Designing a minibinder against a bacterial FCP1 homology domain-containing protein

Target sequence: MNIYLDIDGVILANDIQEAKHSKEFIKYLTDNHNVYWLTTHCKGDAEYTVNFVSRYFDPETIELLKKIKPTNWDTLKTEAIDFDKPFLWFDDQLFDSEKDELDCRNLLDSWIEIDLSKNVDQLKDLIENFPSKSNG

Starting binder: GEEDEEESEELLEREEEEMKESSFRIGERARKIKDPEKLEKLYLLAEKLFFAYQRYLYFIEREPFSSPAHREVPREYRKRIERIESKIEALQ

A model of the two together, with the target as the first chain:
């Protein structure tokens, strides 16, 4: 399955702190899925993205992050999504315009809202009960 | 039109000046902070602030107000700038 992964609010909490369970979550995703950065911190260059986040994570996690593929988008993150394939998008907040792009395709349930302020263990819960998505 | 272009240029110049002033204030604060942990947090927040500024300035330069997305995006980056500036201020 294609996984689109944001950084801020998902694997980083409070802008500058590694999210709880992020290492295990990143490992699960990269071991089992086709993972892409979908973040303001990646504009076609995954090496830059890993260098940016490297200060927040230990060396083992950094090696996992290097497996994540880049995306390139300009205005809305939905520009980089391959809508012809099953996907999940992990993000804490979408722009209304991004929600509209998903909703008009009946794909709003492909967005998995992360809210670490409400559930600090959410990344672990997702590993243990990973969302299933039918293509139809 | 030409009137919209002039307003956009004035906004861009003003926001670029605000970014430069913010950069200067962060530099002054960095020189005064002795706690290495606070100093590291300041630089990490500053990096995120200037990413948000770069996105904001990019969109206000591009003459954006023709669609809901073009109105929404710079507004959201401006909110992010303000949120991060508040976190930097709290380091005092």
């Amino acid at each position: 399955m294609n996984i689109y992964l944001d950084i801020d609010g998902v694997i980083l909490a409070n802008d500058i702190q590694e999210a709880k369970h992020s290492k295990e979550f990143i490992k699960y995703l990269t071991d089992n899925h086709n993972v892409y950065w979908l973040t303001t911190h990646c504009k076609g260059d995954a090496e830059y993205t890993v260098n940016f986040v490297s200060r927040y994570f230990d060396p083992e996690t950094i090696e996992l992050l290097k497996k994540i593929k880049p995306t390139n988008w300009d205005t809305l993150k939905t520009e980089a999504i391959d809508f012809d394939k099953p996907f999940l998008w992990f993000d804490d907040q979408l722009f209304d315009s991004e929600k509209d792009e998903l909703d008009c395709r009946n794909l709003l349930d492909s967005w998995i809202e992360i809210d670490l302020s409400k559930n600090v263990d959410q990344l672990k819960d997702l590993i243990e009960n990973f969302p299933s998505k039918s293509n139809g | 039109g030409e009137e919209d272009e002039e307003e956009s240029e004035e906004l861009l110049e003003r926001e670029e000046e605000e970014m430069k002033e913010s950069s200067f204030r962060i530099g002054e604060r960095a020189r005064k902070i002795k706690d290495p942990e606070k100093l590291e947090k300041l630089y990490l927040l500053a990096e995120k602030l200037f990413f948000a500024y770069q996105r904001y300035l990019y969109f206000i330069e591009r003459e954006p107000f023709s669609s809901p997305a073009h109105r929404e995006v710079p507004r959201e980056y401006r909110k992010r700038i303000e949120r991060i500036e508040s976190k930097i201020e709290a380091l005092q």

All structures and outcomes here are computed predictions, and none has been tested experimentally.

1. What do the binder edits Glu47Asp, Lys48Gln and Phe51His do in its second helix? Result: The variant is predicted to bind more tightly and becomes the best design so far. Asp47 keeps the salt bridge to target Arg55, while Gln48 trades a salt bridge to target Asp8 for a hydrogen bond. Phe51 only rested against target His41, whereas His51 also hydrogen-bonds to target Thr40. A polar ring may suit this polar patch, though the edits cannot be credited separately.

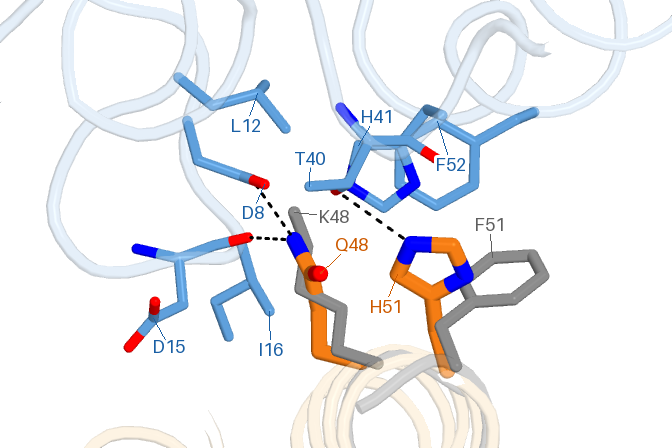
Lys48Gln and Phe51His near target Asp8, Asp15, Thr40 and His41, with old side chains gray, new ones orange and target residues blue. Throughout, dashed lines are the polar contacts of just the one model drawn; the text goes by what most predictions agree on, which may be fewer bonds.

2. How does the binder fare with Tyr58Ala, Phe59Leu and Arg62Lys? Result: It is predicted to bind much more weakly. Leu59 still lies against target Thr75, but the hydrogen bond from position 58 and the salt bridge from 62, both to target Asp74, disappear. The binder shifts, perhaps for want of that anchor.

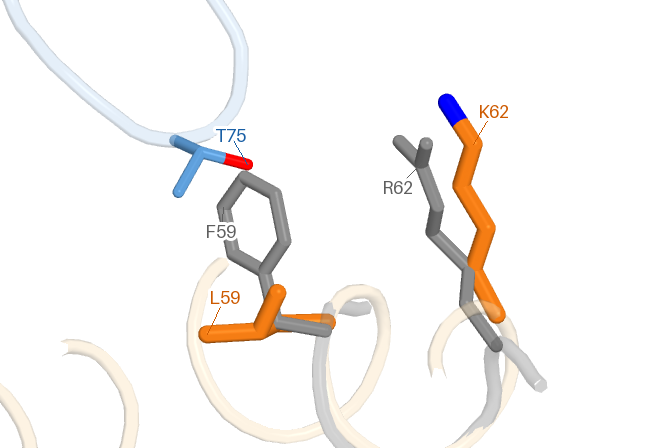
Phe59Leu and Arg62Lys near target Thr75, with the old binder superimposed on the new pose.

3. What about His51Phe with Glu72Asp and Arg80Ala in the third helix? Result: These edits are predicted to be strongly deleterious, and the binder cannot be placed reliably. Phenylalanine cannot make His51's hydrogen bonds to target Thr40, and the shorter aspartate may fall short of target Asp96 and Ser97. Binder Arg80 had no lasting contact to lose.

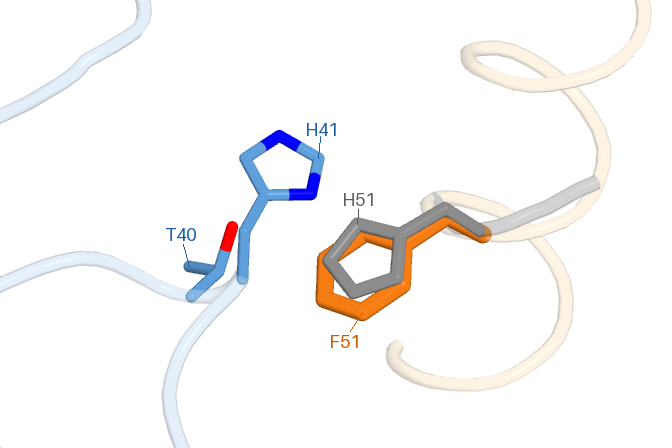
His51Phe near target Thr40 and His41, overlaid on the earlier pose.

4. What follows from Arg62His, Ala69Thr and Arg83Asn? Result: Predicted binding is weaker. Position 69 exchanges its contact with target Leu76 for a backbone hydrogen bond to target Ser97, and the binder moves. Salt bridges from 62 to target Asp74 and from 83 to target Asp15 are lost, which probably outweighs the new bond.

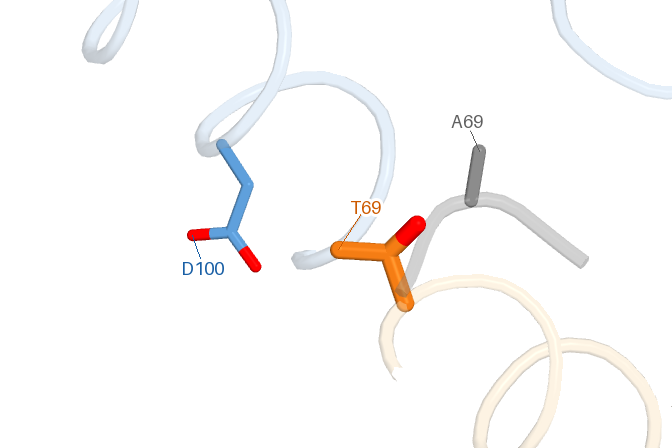
Ala69Thr near target Asp100, with the old binder superimposed on the new pose.

5. How do Gln48Met, Glu72Gln and Glu76Val compare? Result: Much weaker binding is predicted, with no trustworthy placement. Methionine lacks the amide with which Gln48 bonded to target Asp8 and the Asp15 backbone. Gln72 removes a like charge beside target Asp96, but any relief is evidently insufficient here, and Val76 offers less reach toward target Phe95.

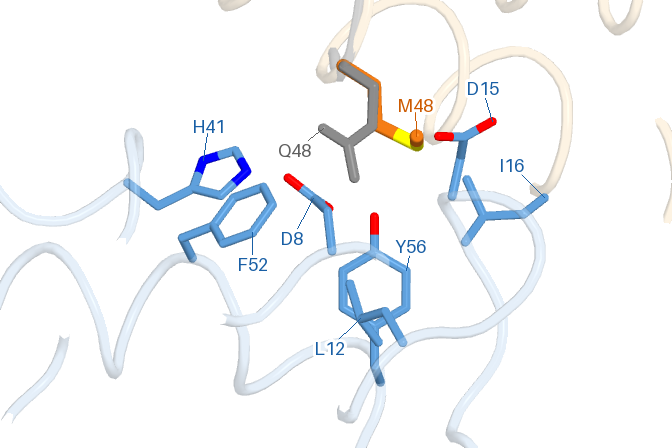
Gln48Met near target Asp8, Asp15 and Tyr56, overlaid on the earlier pose.

6. Suppose the binder takes Tyr77Leu and Lys87Tyr? Result: The pair is predicted to be highly deleterious. Leu77 loses the tyrosine's contact with target Thr40. Lys87 bonded to the target's Asn14 backbone and paired with its Asp15, which Tyr87 only grazes. Binder Arg83 also lets go of Asp15, suggesting that this acid needs positive partners.

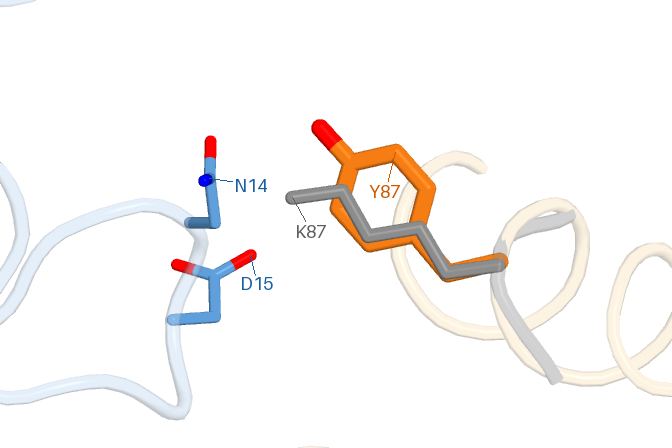
Lys87Tyr beside target Asn14 and Asp15.

7. What is the effect of Leu44Glu, Leu45Asn and Glu76Arg? Result: The variant is predicted to bind far more weakly, and its position is uncertain. Both leucines covered target Ile16, and Leu44 also met target Arg55 and Tyr56. Polar replacements probably suit this largely hydrophobic patch poorly, although the charge reversal beside target Phe95 may contribute.

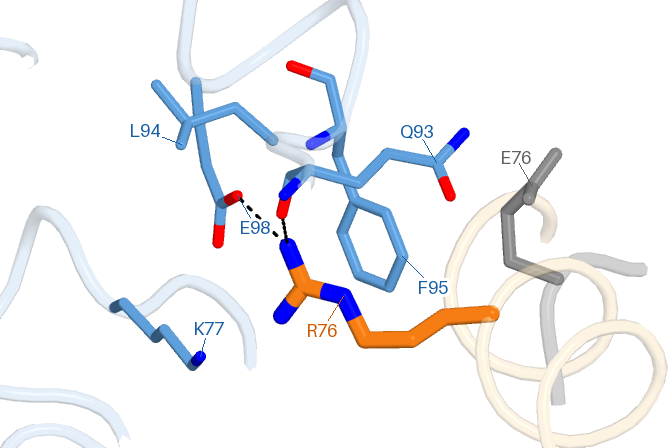
Glu76Arg near target Lys77, Phe95 and Glu98.

8. And Gln48His together with His51Asn? Result: Predicted binding weakens greatly. His48 gains contacts with target Phe52 and Tyr56 but drops the hydrogen bond to target Asp8. Asn51 bonds to target His41 and loses Thr40. The new partners apparently do not make up for the old.

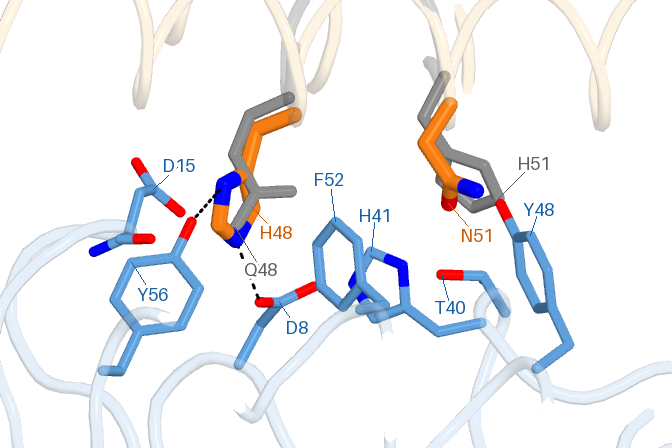
Gln48His and His51Asn among target Asp8, Thr40, His41, Phe52 and Tyr56.

9. What do Asp47Lys and Arg83Met bring? Result: They are predicted to be severely deleterious, leaving no dependable model of the complex. Binder Asp47 paired with target Arg55, which lysine would be expected to repel. Neutral methionine cannot replace binder Arg83's salt bridge to target Asp15.

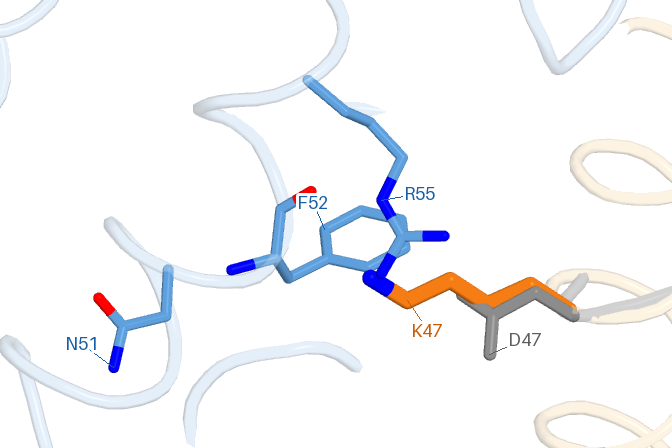
Asp47Lys near target Phe52 and Arg55, overlaid on the earlier pose.

10. What happens with Leu45Ile, Glu76Ala and Arg80Leu? Result: The binder is predicted to bind much more weakly and has no well-defined placement. Leu45 touched target Ile16 and Glu76 touched target Phe95, while Arg80 had no regular partner. Alanine may leave Phe95 less covered, but these contacts do not readily explain so large a loss.

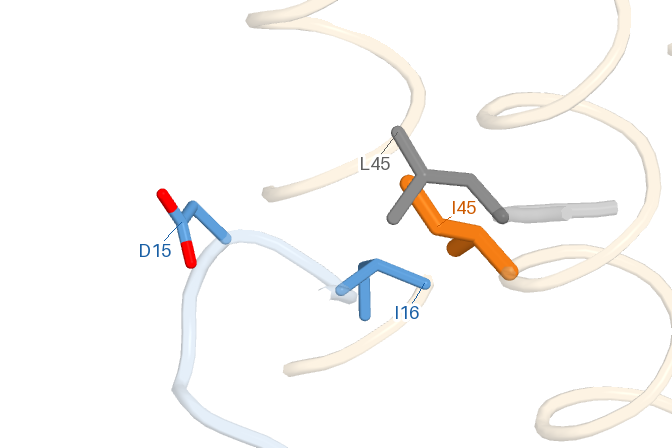
Leu45Ile beside target Asp15 and Ile16.

11. Where do Lys41Arg, Arg83Glu and Lys87Pro lead? Result: Far weaker binding is predicted. Arg41 keeps the contact with target Ile16, but positions 83 and 87 lose their salt bridges to target Asp15, and the binder shifts. Glutamate probably repels that aspartate, and proline may distort the binder's helix.

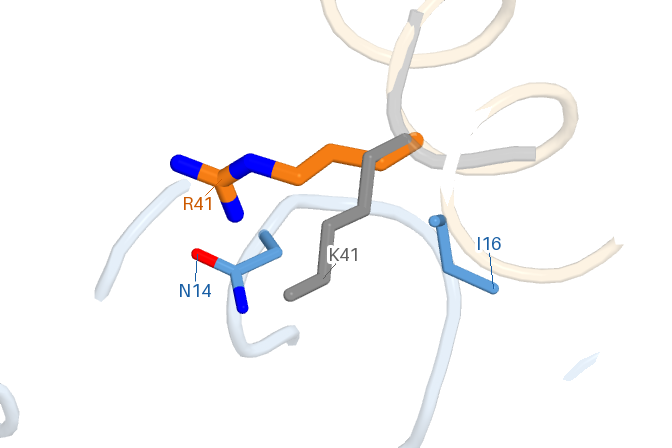
Lys41Arg near target Asn14 and Ile16, with the old binder superimposed on the new pose.

12. What about Arg55Thr and Phe59Gln in the second helix? Result: The pair is predicted to be beneficial and is carried forward. Binder Arg55 bonded to the target's Asp74 backbone but sat near the like charge of target Lys43. Neutral Thr55 instead nestles against target Thr40, and Gln59, replacing a ring that lay on target Thr75, takes over the bond to Asp74. The likely benefit is less repulsion with the hydrogen bond preserved.

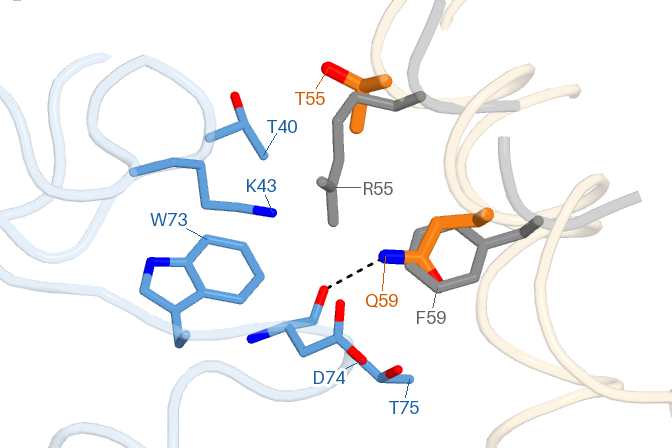
Arg55Thr and Phe59Gln near target Thr40, Lys43, Asp74 and Thr75.

13. How does this design respond to Asp47Arg, Arg80Gln and Lys87Met? Result: It is predicted to bind far more weakly, with no credible placement. Binder Arg80 by now pairs with target Asp8, and Lys87 with target Asp15, so neutral replacements forfeit those salt bridges. Arg47, like lysine earlier, would probably repel target Arg55.

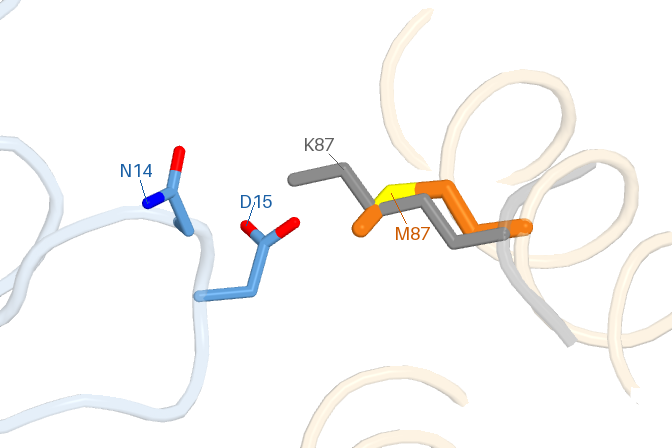
Lys87Met near target Asn14 and Asp15, overlaid on the earlier pose.

14. What comes of Gln48His, His70Thr and Ile84Arg? Result: The combination is predicted to be deleterious. Position 70 loses only a glancing contact with target Thr75. Arg84 forms salt bridges to target Asp8 and Asp15, which isoleucine could not, and His48 keeps the glutamine's hydrogen bonds. Yet binder His51 loses target Thr40. Both His48 variants lose that contact, hinting that the bulkier ring disturbs its neighbor.

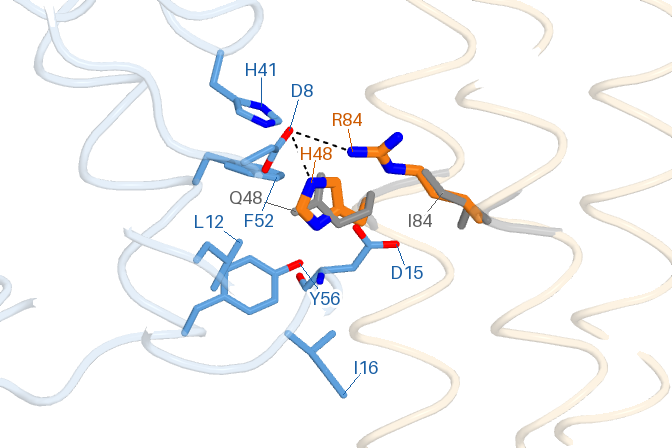
Gln48His and Ile84Arg near target Asp8, Asp15 and Phe52.

15. And Leu45Pro with Ala69Arg? Result: Predicted binding is much weaker, and the binder's position is unresolved. Proline may kink the second helix where Leu45 met target Ile16. Arginine may be too large for the spot Ala69 occupied against target Leu76.

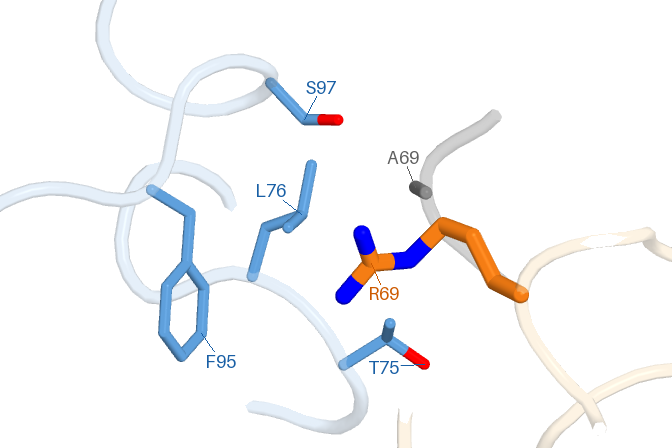
Ala69Arg near target Leu76, Phe95 and Ser97, overlaid on the earlier pose.

16. What do Glu40Lys, Lys41Glu and Leu45Tyr do? Result: This variant is predicted to bind more tightly and becomes the best design so far. Position 40 still has no lasting target contact, and 41 still touches target Ile16. Tyr45 covers Ile16 as leucine did and also reaches target Asp15. Its broader surface may explain the gain, although the charge swaps could matter too.

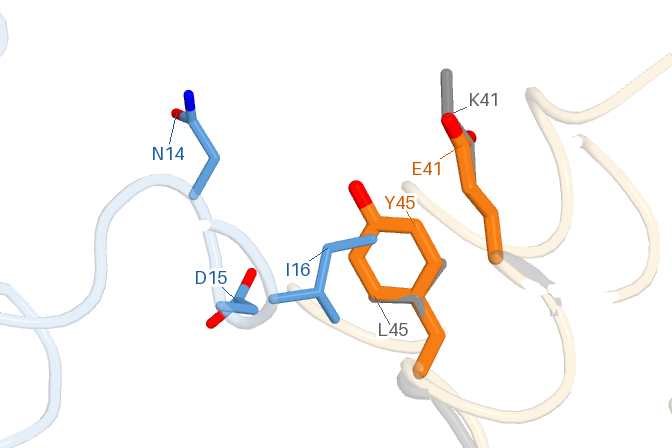
Leu45Tyr and Lys41Glu beside target Asn14, Asp15 and Ile16.

17. How does the binder fare with Ala52Tyr, Arg62Lys and His70Arg? Result: The edits are predicted to be about neutral and are not kept. Lys62 preserves the salt bridge to target Asp74, so lysine can serve here, unlike in variant 2. Previously at most marginal, position 52 now hydrogen-bonds to target Asp15, and 70 engages target Asp74 and Thr75. Losses may offset these gains, including binder His51's bond to the target's Thr40 backbone.

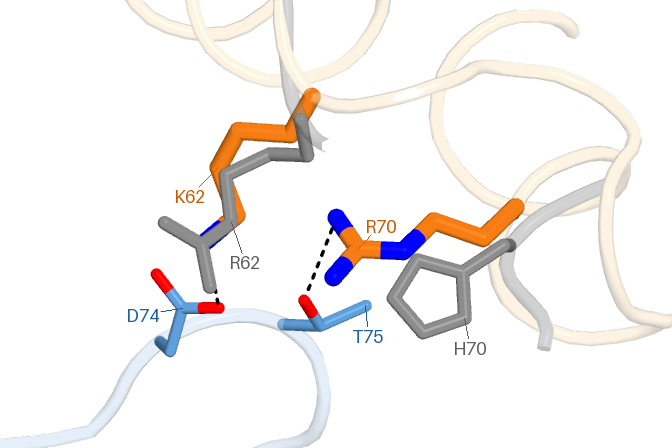
Arg62Lys and His70Arg beside target Asp74 and Thr75.

The overall best is variant 16, which carries Glu40Lys, Lys41Glu, Leu45Tyr, Glu47Asp, Lys48Gln, Phe51His, Arg55Thr and Phe59Gln. It is predicted to bind far more tightly than the starting binder, with a confidently modelled interface.

Final binder: GEEDEEESEELLEREEEEMKESSFRIGERARKIKDPEKLKELYLYADQLFHAYQTYLYQIEREPFSSPAHREVPREYRKRIERIESKIEALQ

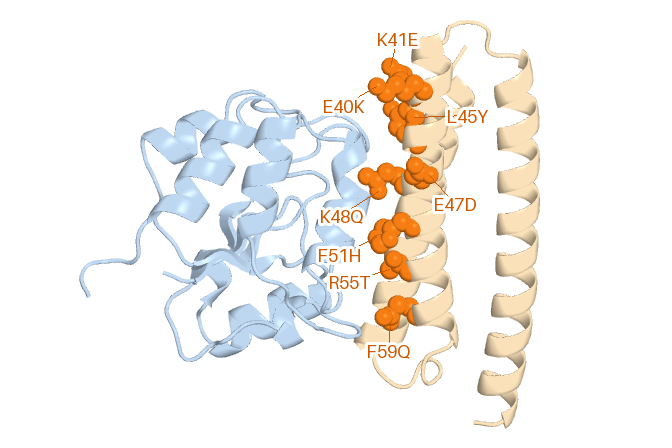
The final complex, with the target pale blue, the binder pale orange and side chains that differ from the start as orange spheres.

What does this target want from a binder? Since edits always came in groups, each preference is an inference. In the binder's second helix, the predictions favor hydrophobic or aromatic side chains at 44 and 45 over target Ile16, and an acid at 47 facing target Arg55. They favor glutamine at 48 for target Asp8 and Asp15, histidine at 51 for target Thr40 and His41, and a small neutral residue at 55. Binder Tyr58, Gln59 and a positive side chain at 62 hold target Asp74 and Thr75.

In the third helix, the predictions favor a small residue at 69 against target Leu76, with Glu72, Val73, Glu76 and Tyr77 around target Phe95. Positive side chains at 80, 83 and 87 complement target Asp15, with 80 also reaching Asp8. The changes to avoid are a positive charge at 47, proline in the contacting helices, loss of the partners of these target aspartates, and new contacts gained at the expense of binder His51's hold on target Thr40.